The target is a DUF4157 domain-containing protein from Acidobacteriota.

Target sequence: MRLSENSNRLFKEFFDQCRLCEGFEFPDVNVFARRGAWLLTSILMVDGITLGANVFVHPKFTWRTPSDKLNIERKLMAHELAHVLQYKRLGFVRFLRDYIRDFWTIFSKKKKWSPRTWFESYLEIPHEIEARKLADEFIDWVDTPESGIS

Starting minibinder sequence: DDDLKSSRDFRRHMRRNRRKDRRLRRLQYTFMTAFGAELKKLVDEINEIKRRAGAGGGWAGLSPAALAEILRAIARKLPIFLELVAELYAAAN

The predicted pose of the binder on its target:
């Protein structure tokens, strides 16, 4: 599934301001929110997972209208798109290696290996800190009165 | 129509699904607790193999025999991890 043209334009406008698209065009993104996405996000206790330009969203952050249109929570979407751009900037292998290495460095030093320390370690990953900051900035930008939303 | 929804709209949607969400989170917590325990055992076993091989906790200089032992340890744990995933899937669905 792909985002609507309006959604892509909105994200492109935001991320162009943040220098995340500097040197490349905003990529086309595939969004998955079915059983595979449910499994991946559920076993890792995360709301979404990004692999390159493929975003897997836990179905609880989505809902369908009677017209069979998939609606997605926009803060989560902005967060995962920040990862898409991190993949574009660093390359797939380098980003994934750095992400997993950073998580393991943090988690392996925890005294207790529990769901709590897993989630704490996830939050401390540098790329996750950046993505959360950008998602917060996106929400502030979209909610700004000067955005002129018509 | 726009496929992006505000946090306010999402929060309203989640209120209608609170019971299902709580149930899933309990199942996830149980799964992650068991998975974490098995992962800890695997990591401890791998570190013991590395220590016996004289690697001092590093990966450099591991013999093919030590690497094979590590891979077998991983292979023995794989069915256990897959069963935990299957149990989570079955309980949640």

All structures and outcomes here are computed predictions, and none has been tested by experiment.

## Position 21

What happens with glutamate in place of the binder's Asp21, in its first helix? The variant ranks far lower than the starting design. Aspartate forms a salt bridge with the target's Lys60, and the longer glutamate keeps that bridge while also packing against the lysine. These contacts do not explain the drop, and Asp21 stays.

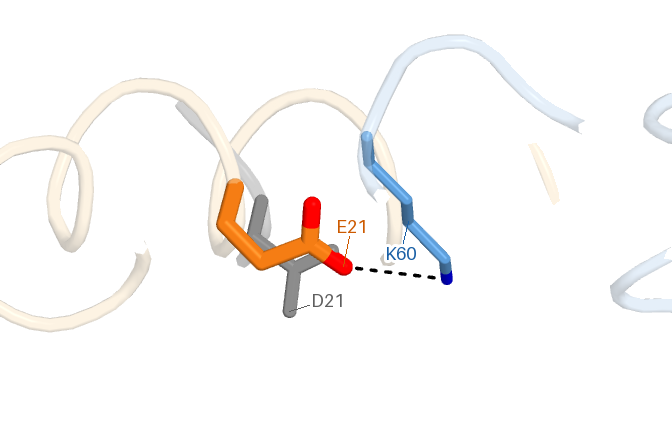
Glutamate in place of Asp21 beside target Lys60, with the old side chain gray, the new one orange and the target blue. The close-ups each come from a single predicted structure, whose polar contacts are dashed; the description keeps to bonds found in a majority of the models.

## Position 1

How does tyrosine fare in place of Asp1, at the binder's tip? The modelled interface deteriorates. Aspartate has no lasting target contact, and the tyrosine only grazes the target's Ser4. Meanwhile, binder Asp3 loses its hydrogen bond to target Ser7, so the ring may unsettle its neighbours while offering little itself.

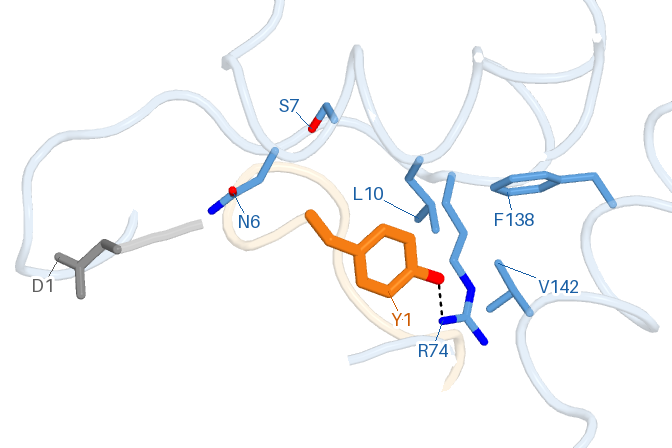
Tyrosine in place of Asp1, with the old binder overlaid on the new pose, near target Asn6, Ser7, Leu10 and Arg74.

## Position 88

What about methionine in place of Leu88, in the binder's second helix? The ranking is essentially unchanged. Leucine rests against the target's Ser42, and the flexible methionine reaches Ile43 as well. Either hydrophobic side chain seems to serve, and the starting design remains the best so far.

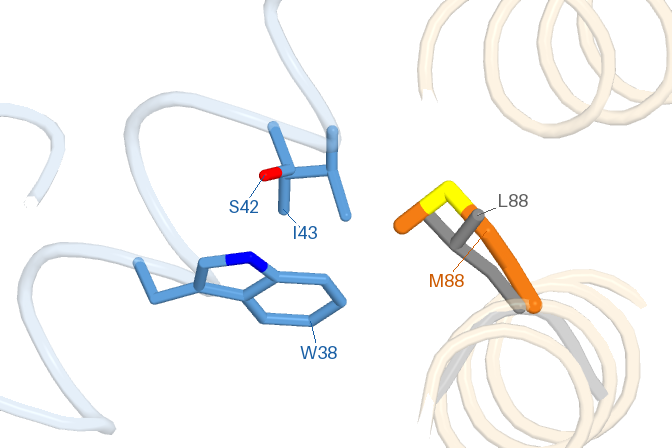
Methionine in place of Leu88, with target Trp38, Ser42 and Ile43.

## Positions 1 and 77

What follows from glutamate in place of Asp1 and phenylalanine in place of Lys77? This variant ranks higher and becomes the best design so far. Glu1 packs against the target's Ser4, forms a salt bridge with Lys69 and makes a backbone hydrogen bond with Leu70. Binder Asp2 gains contacts as Asp3 loses hydrogen bonds.

Position 77, in the second helix, has no steady target contact before or after. Glutamate's longer reach is thus the more visible explanation, but the swaps are not tested separately, and both carry forward.

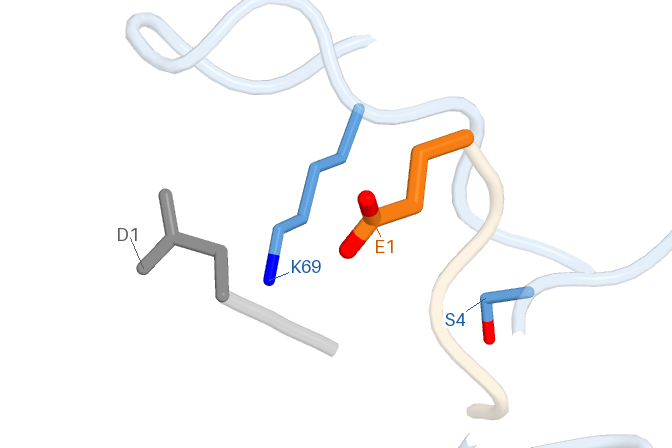
Glutamate in place of Asp1, with the old binder overlaid on the new pose, beside target Ser4 and Lys69.

## Positions 3 and 36

How does the binder respond to leucine in place of Asp3 and tryptophan in place of Gly36? It ranks far lower, with no reliable binding pose. In the best design so far, Asp3 lies against the target's Lys69 and pairs its strand backbone with Leu70 and Ile72, while Gly36 just brushes target Trp113. Losing an acid near the lysine could hurt, as could crowding by the large new ring.

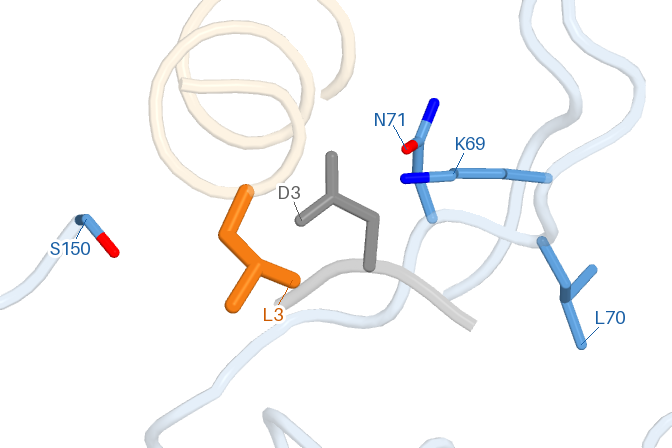
Leucine in place of Asp3, overlaid on the earlier pose, near target Lys69, Leu70 and Asn71.

## Positions 21 and 92

What comes of alanine in place of Asp21 with lysine in place of Ala92? The ranking falls sharply, and the binder cannot be placed with confidence. Alanine cannot reproduce Asp21's salt bridge to the target's Lys60, and lysine puts a long, charged side chain where small Ala92 sits against target Trp38. Either change could contribute.

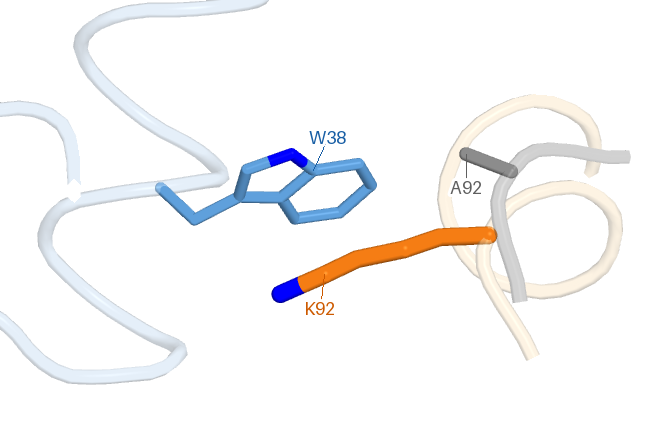
Lysine in place of Ala92, beside target Trp38.

## Position 81

What does asparagine do in place of Phe81, in the second helix? The variant is predicted to bind much more weakly, and its pose is uncertain. Phe81 only skims the target's Ile43, so direct contact explains little. The ring may instead support the packing of the binder's own helices, a role that a small polar residue would fill poorly.

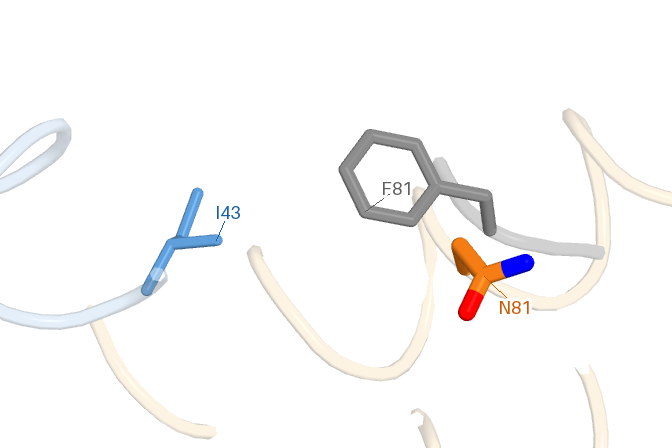
Asparagine in place of Phe81, near target Ile43.

## Position 20

What is the effect of arginine in place of Lys20, in the first helix? The design ranks lower. Both side chains are positively charged, and neither touches the target consistently. Binder Gln28 gains packing against target Ser42, but nothing in the contacts accounts for the decline.

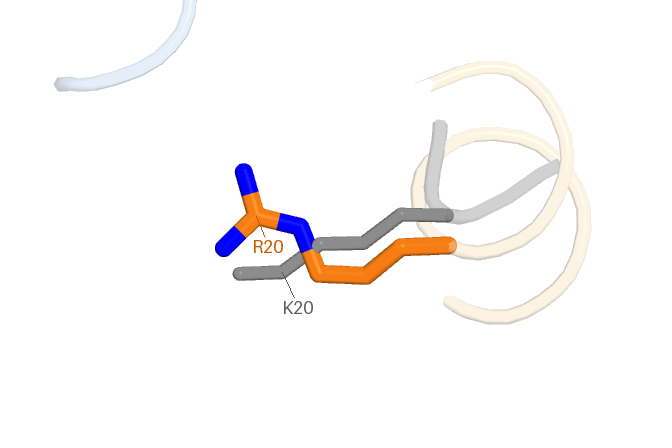
Arginine in place of Lys20, with no target residue close enough to draw.

## Positions 24 and 28

Where do methionine in place of Leu24 and serine in place of Gln28 leave the design? It ranks much lower, and no dependable pose emerges. Leu24 lies against the target's Trp38, and Gln28 hydrogen-bonds to the backbone of target Ser42. Serine may be too short to make that bond, though methionine's different shape could also matter.

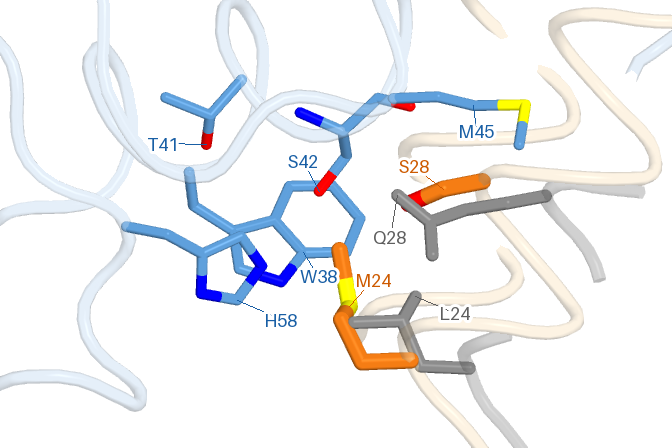
Methionine in place of Leu24 and serine in place of Gln28, overlaid on the earlier pose, near target Trp38, Ser42 and Met45.

## Position 10

How does asparagine compare in place of Phe10, early in the first helix? The modelled interface deteriorates badly, leaving the binder's position in doubt. Phe10 nestles against the target's Phe61, Trp63 and Glu73. This swap is made alone, and it suggests that the largely aromatic patch needs a hydrophobic partner rather than a small amide.

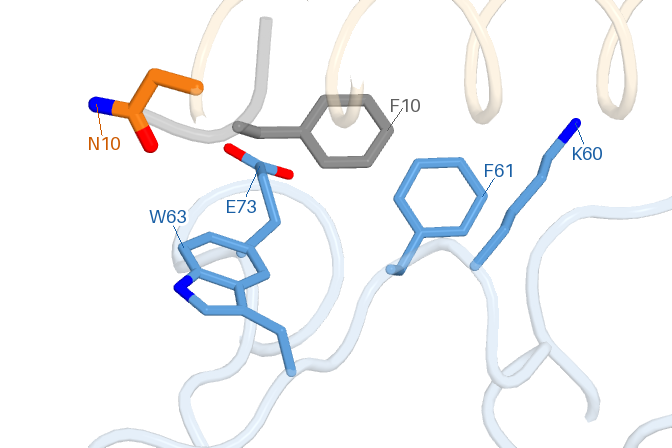
Asparagine in place of Phe10, overlaid on the earlier pose, with target Lys60, Phe61, Trp63 and Glu73.

## Positions 28 and 81

What results from tyrosine in place of Gln28 and methionine in place of Phe81? The variant ranks far lower and lacks a trustworthy pose. A rigid ring replaces the amide that bonds to the target's Ser42 backbone, and a flexible chain replaces the phenylalanine near target Ile43. Both positions feature in earlier steep declines, so neither swap can be singled out.

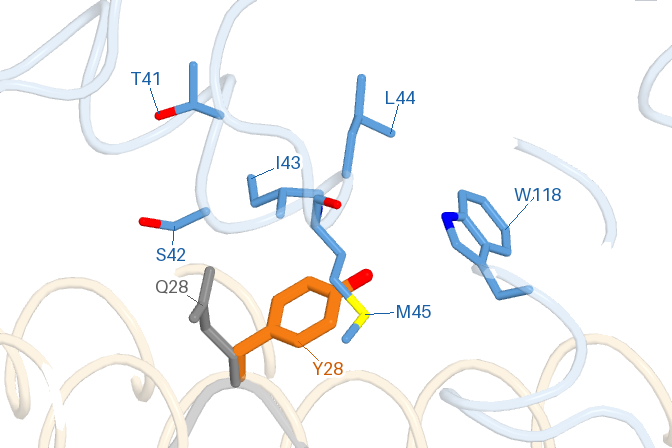
Tyrosine in place of Gln28, near target Ser42, Ile43, Met45 and Trp118.

## Position 2

What changes with leucine in place of Asp2, in the binder's short strand? The modelled interface improves, making this the best design so far. Aspartate lies against the target's Leu3 and Ile72 and hydrogen-bonds to Ser4 and Ser7. Leucine keeps that packing and extends it to target Met1, Val31 and Leu70, while its backbone bonds to Arg2, Ser4 and Ser7.

This greasy pocket probably suits leucine better than a charged group. The gain comes even though binder Glu1 loses its backbone bond to target Leu70.

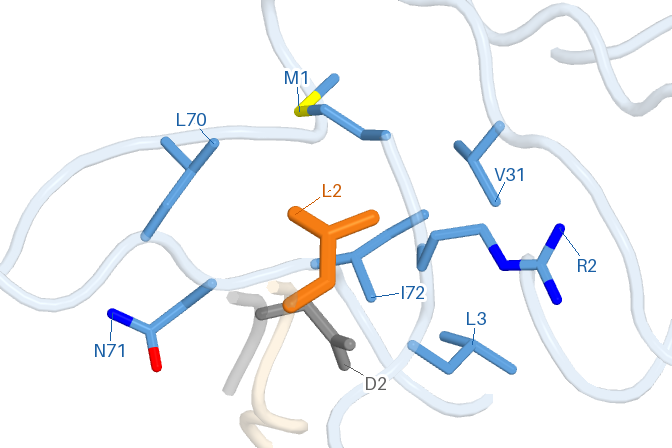
Leucine in place of Asp2, among target Met1, Leu3, Val31, Leu70 and Ile72.

## Positions 1 and 2

How do aspartate in place of Glu1 and alanine in place of Leu2 work out? Predicted binding is much weaker. Asp1 still touches the target's Ser4 and regains the backbone bond with Leu70. Alanine retains backbone pairing with target Arg2 and Ser4 but no longer packs against Val31 or Leu70. An underfilled pocket is a plausible cause, although the swap at position 1 may share the blame.

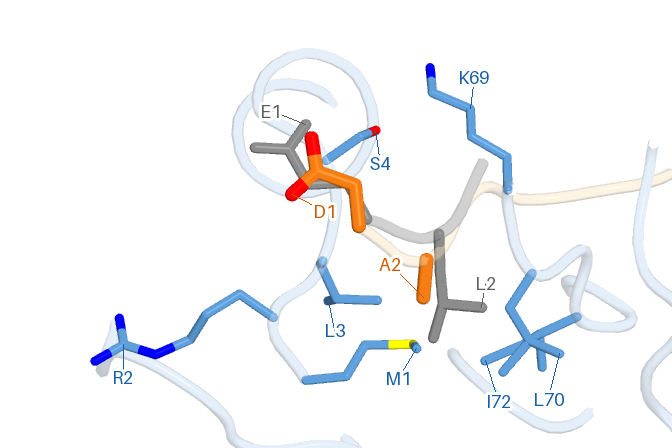
Aspartate in place of Glu1 and alanine in place of Leu2, near target Met1, Leu3, Ser4, Leu70 and Ile72.

## Positions 36 and 50

What happens with leucine in place of Gly36 and arginine in place of Lys50, both in the first helix? The variant is predicted to bind more tightly, and both swaps enter the best design so far. Where glycine scarcely meets the target's Trp113, leucine packs against Phe107, Trp113, Ser114, Pro115 and Trp118.

Filling this aromatic hollow is a likely benefit, and leucine also favors a helix more than glycine does. Position 50 makes no lasting target contact with either residue, but its contribution cannot be separated out.

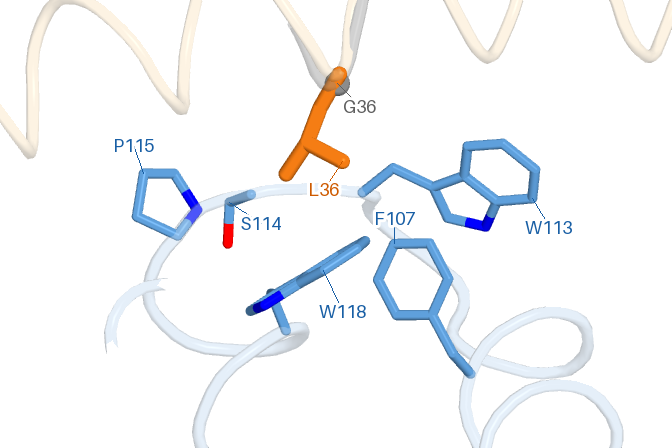
Leucine in place of Gly36, with target Phe107, Trp113, Ser114, Pro115 and Trp118.

## Positions 2 and 10

What about serine in place of Leu2 together with leucine in place of Phe10? The pair ranks lower. Ser2 preserves backbone pairing and still touches the target's Leu70 and Ile72, but gives up packing on Met1, Leu3 and Val31. Leu10 stays against target Phe61, Trp63 and Glu73 while losing Lys60. Both swaps shrink a hydrophobic anchor, which may explain the decline.

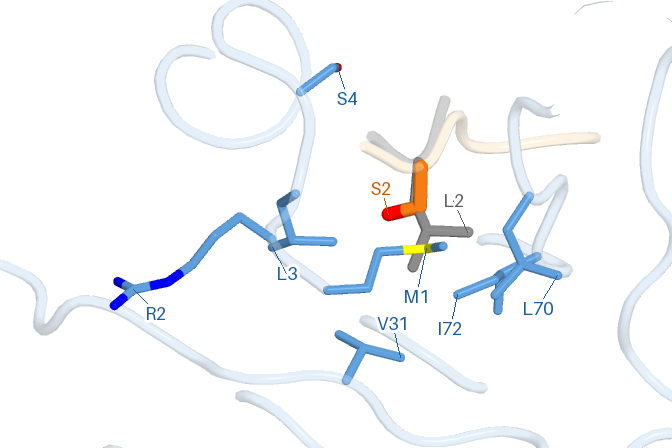
Serine in place of Leu2, near target Met1, Leu3, Val31, Leu70 and Ile72.

## Positions 9 and 29

How does the first helix fare with tyrosine in place of Asp9 and leucine in place of Tyr29? The modelled interface deteriorates. Tyr9 packs against the target's Trp63, which aspartate hardly reaches, and Leu29 keeps the contact with target Pro115 while adding Met45. Binder Phe10 loses touch with target Lys60, but the contacts offer no clear explanation, and added packing does not ensure a higher rank.

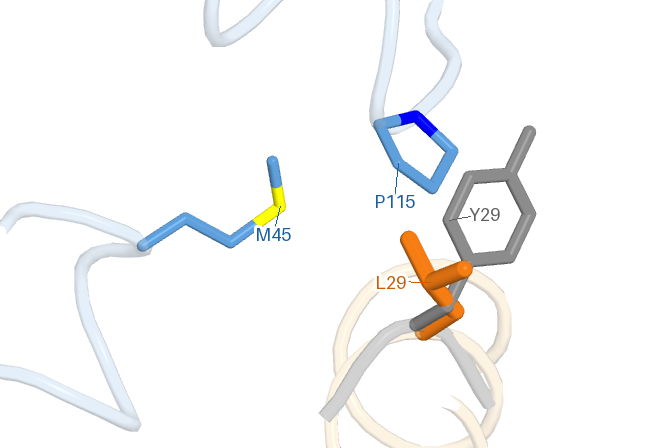
Leucine in place of Tyr29, beside target Met45 and Pro115.

## Positions 21 and 89

What follows from serine in place of Asp21 and glutamate in place of Tyr89? The design ranks lower. Ser21 loses the salt bridge to the target's Lys60, and binder Phe10 and Met14 also stop packing against that lysine. Glu89 touches target Trp38, as tyrosine does, and adds a salt bridge with Arg35. The new bridge apparently does not offset the losses around Lys60, the removal of the tyrosine ring, or both.

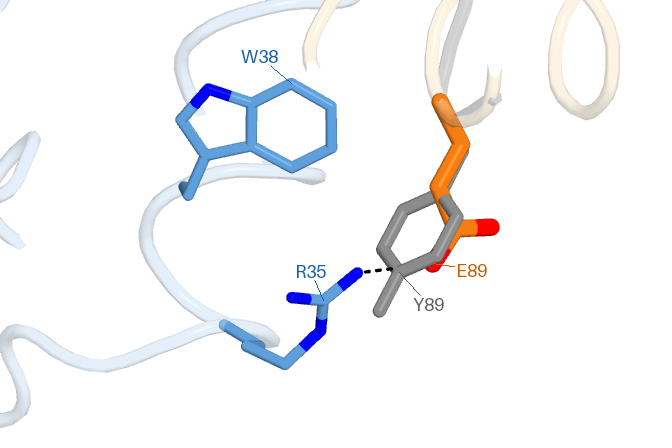
Glutamate in place of Tyr89, with target Arg35 and Trp38.

## The resulting design

The best design overall carries glutamate in place of Asp1, leucine in place of Asp2 and Gly36, arginine in place of Lys50 and phenylalanine in place of Lys77. It ranks far higher than the start, and its interface is modelled with confidence.

Final sequence: ELDLKSSRDFRRHMRRNRRKDRRLRRLQYTFMTAFLAELKKLVDEINEIRRRAGAGGGWAGLSPAALAEILRAIARFLPIFLELVAELYAAAN

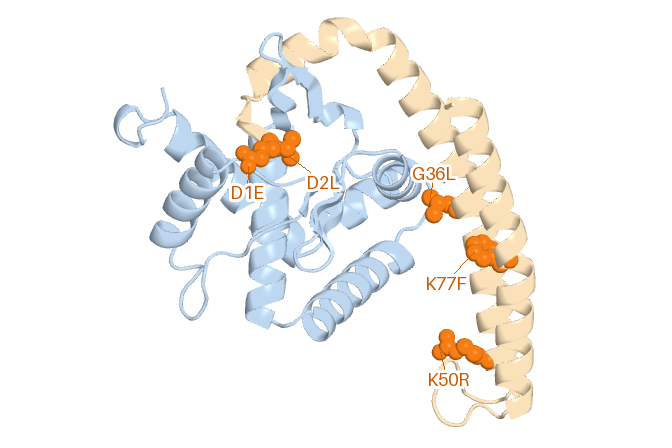
The whole final complex, with the target pale blue, the binder pale orange and side chains that differ from the start as orange spheres.

## What this target wants

The predictions favor a short binder strand whose backbone pairs with the target's Arg2, Ser4, Leu70, Ile72 and Arg74, with leucine at position 2 filling the pocket around target Leu3, Val31 and Ile72. They prefer Phe10 against target Phe61 and Trp63, Asp21 facing Lys60, and Gln28 reaching the Ser42 backbone.

Further along, they favor hydrophobic binder residues, including Met32, Leu36, Leu39 and Val43, over the target patch formed by Trp104, Trp113, Pro115 and Trp118. The binder's Leu88, Tyr89 and Ala92 cover target Trp38, with methionine tolerated at 88.

The predictions argue against small or polar residues at binder positions 2 and 10, tyrosine at 1, and replacing Phe81 despite its slight target contact. Even swaps that preserve charge at positions 20 and 21 rank lower, so the residues favored there are the original lysine and aspartate.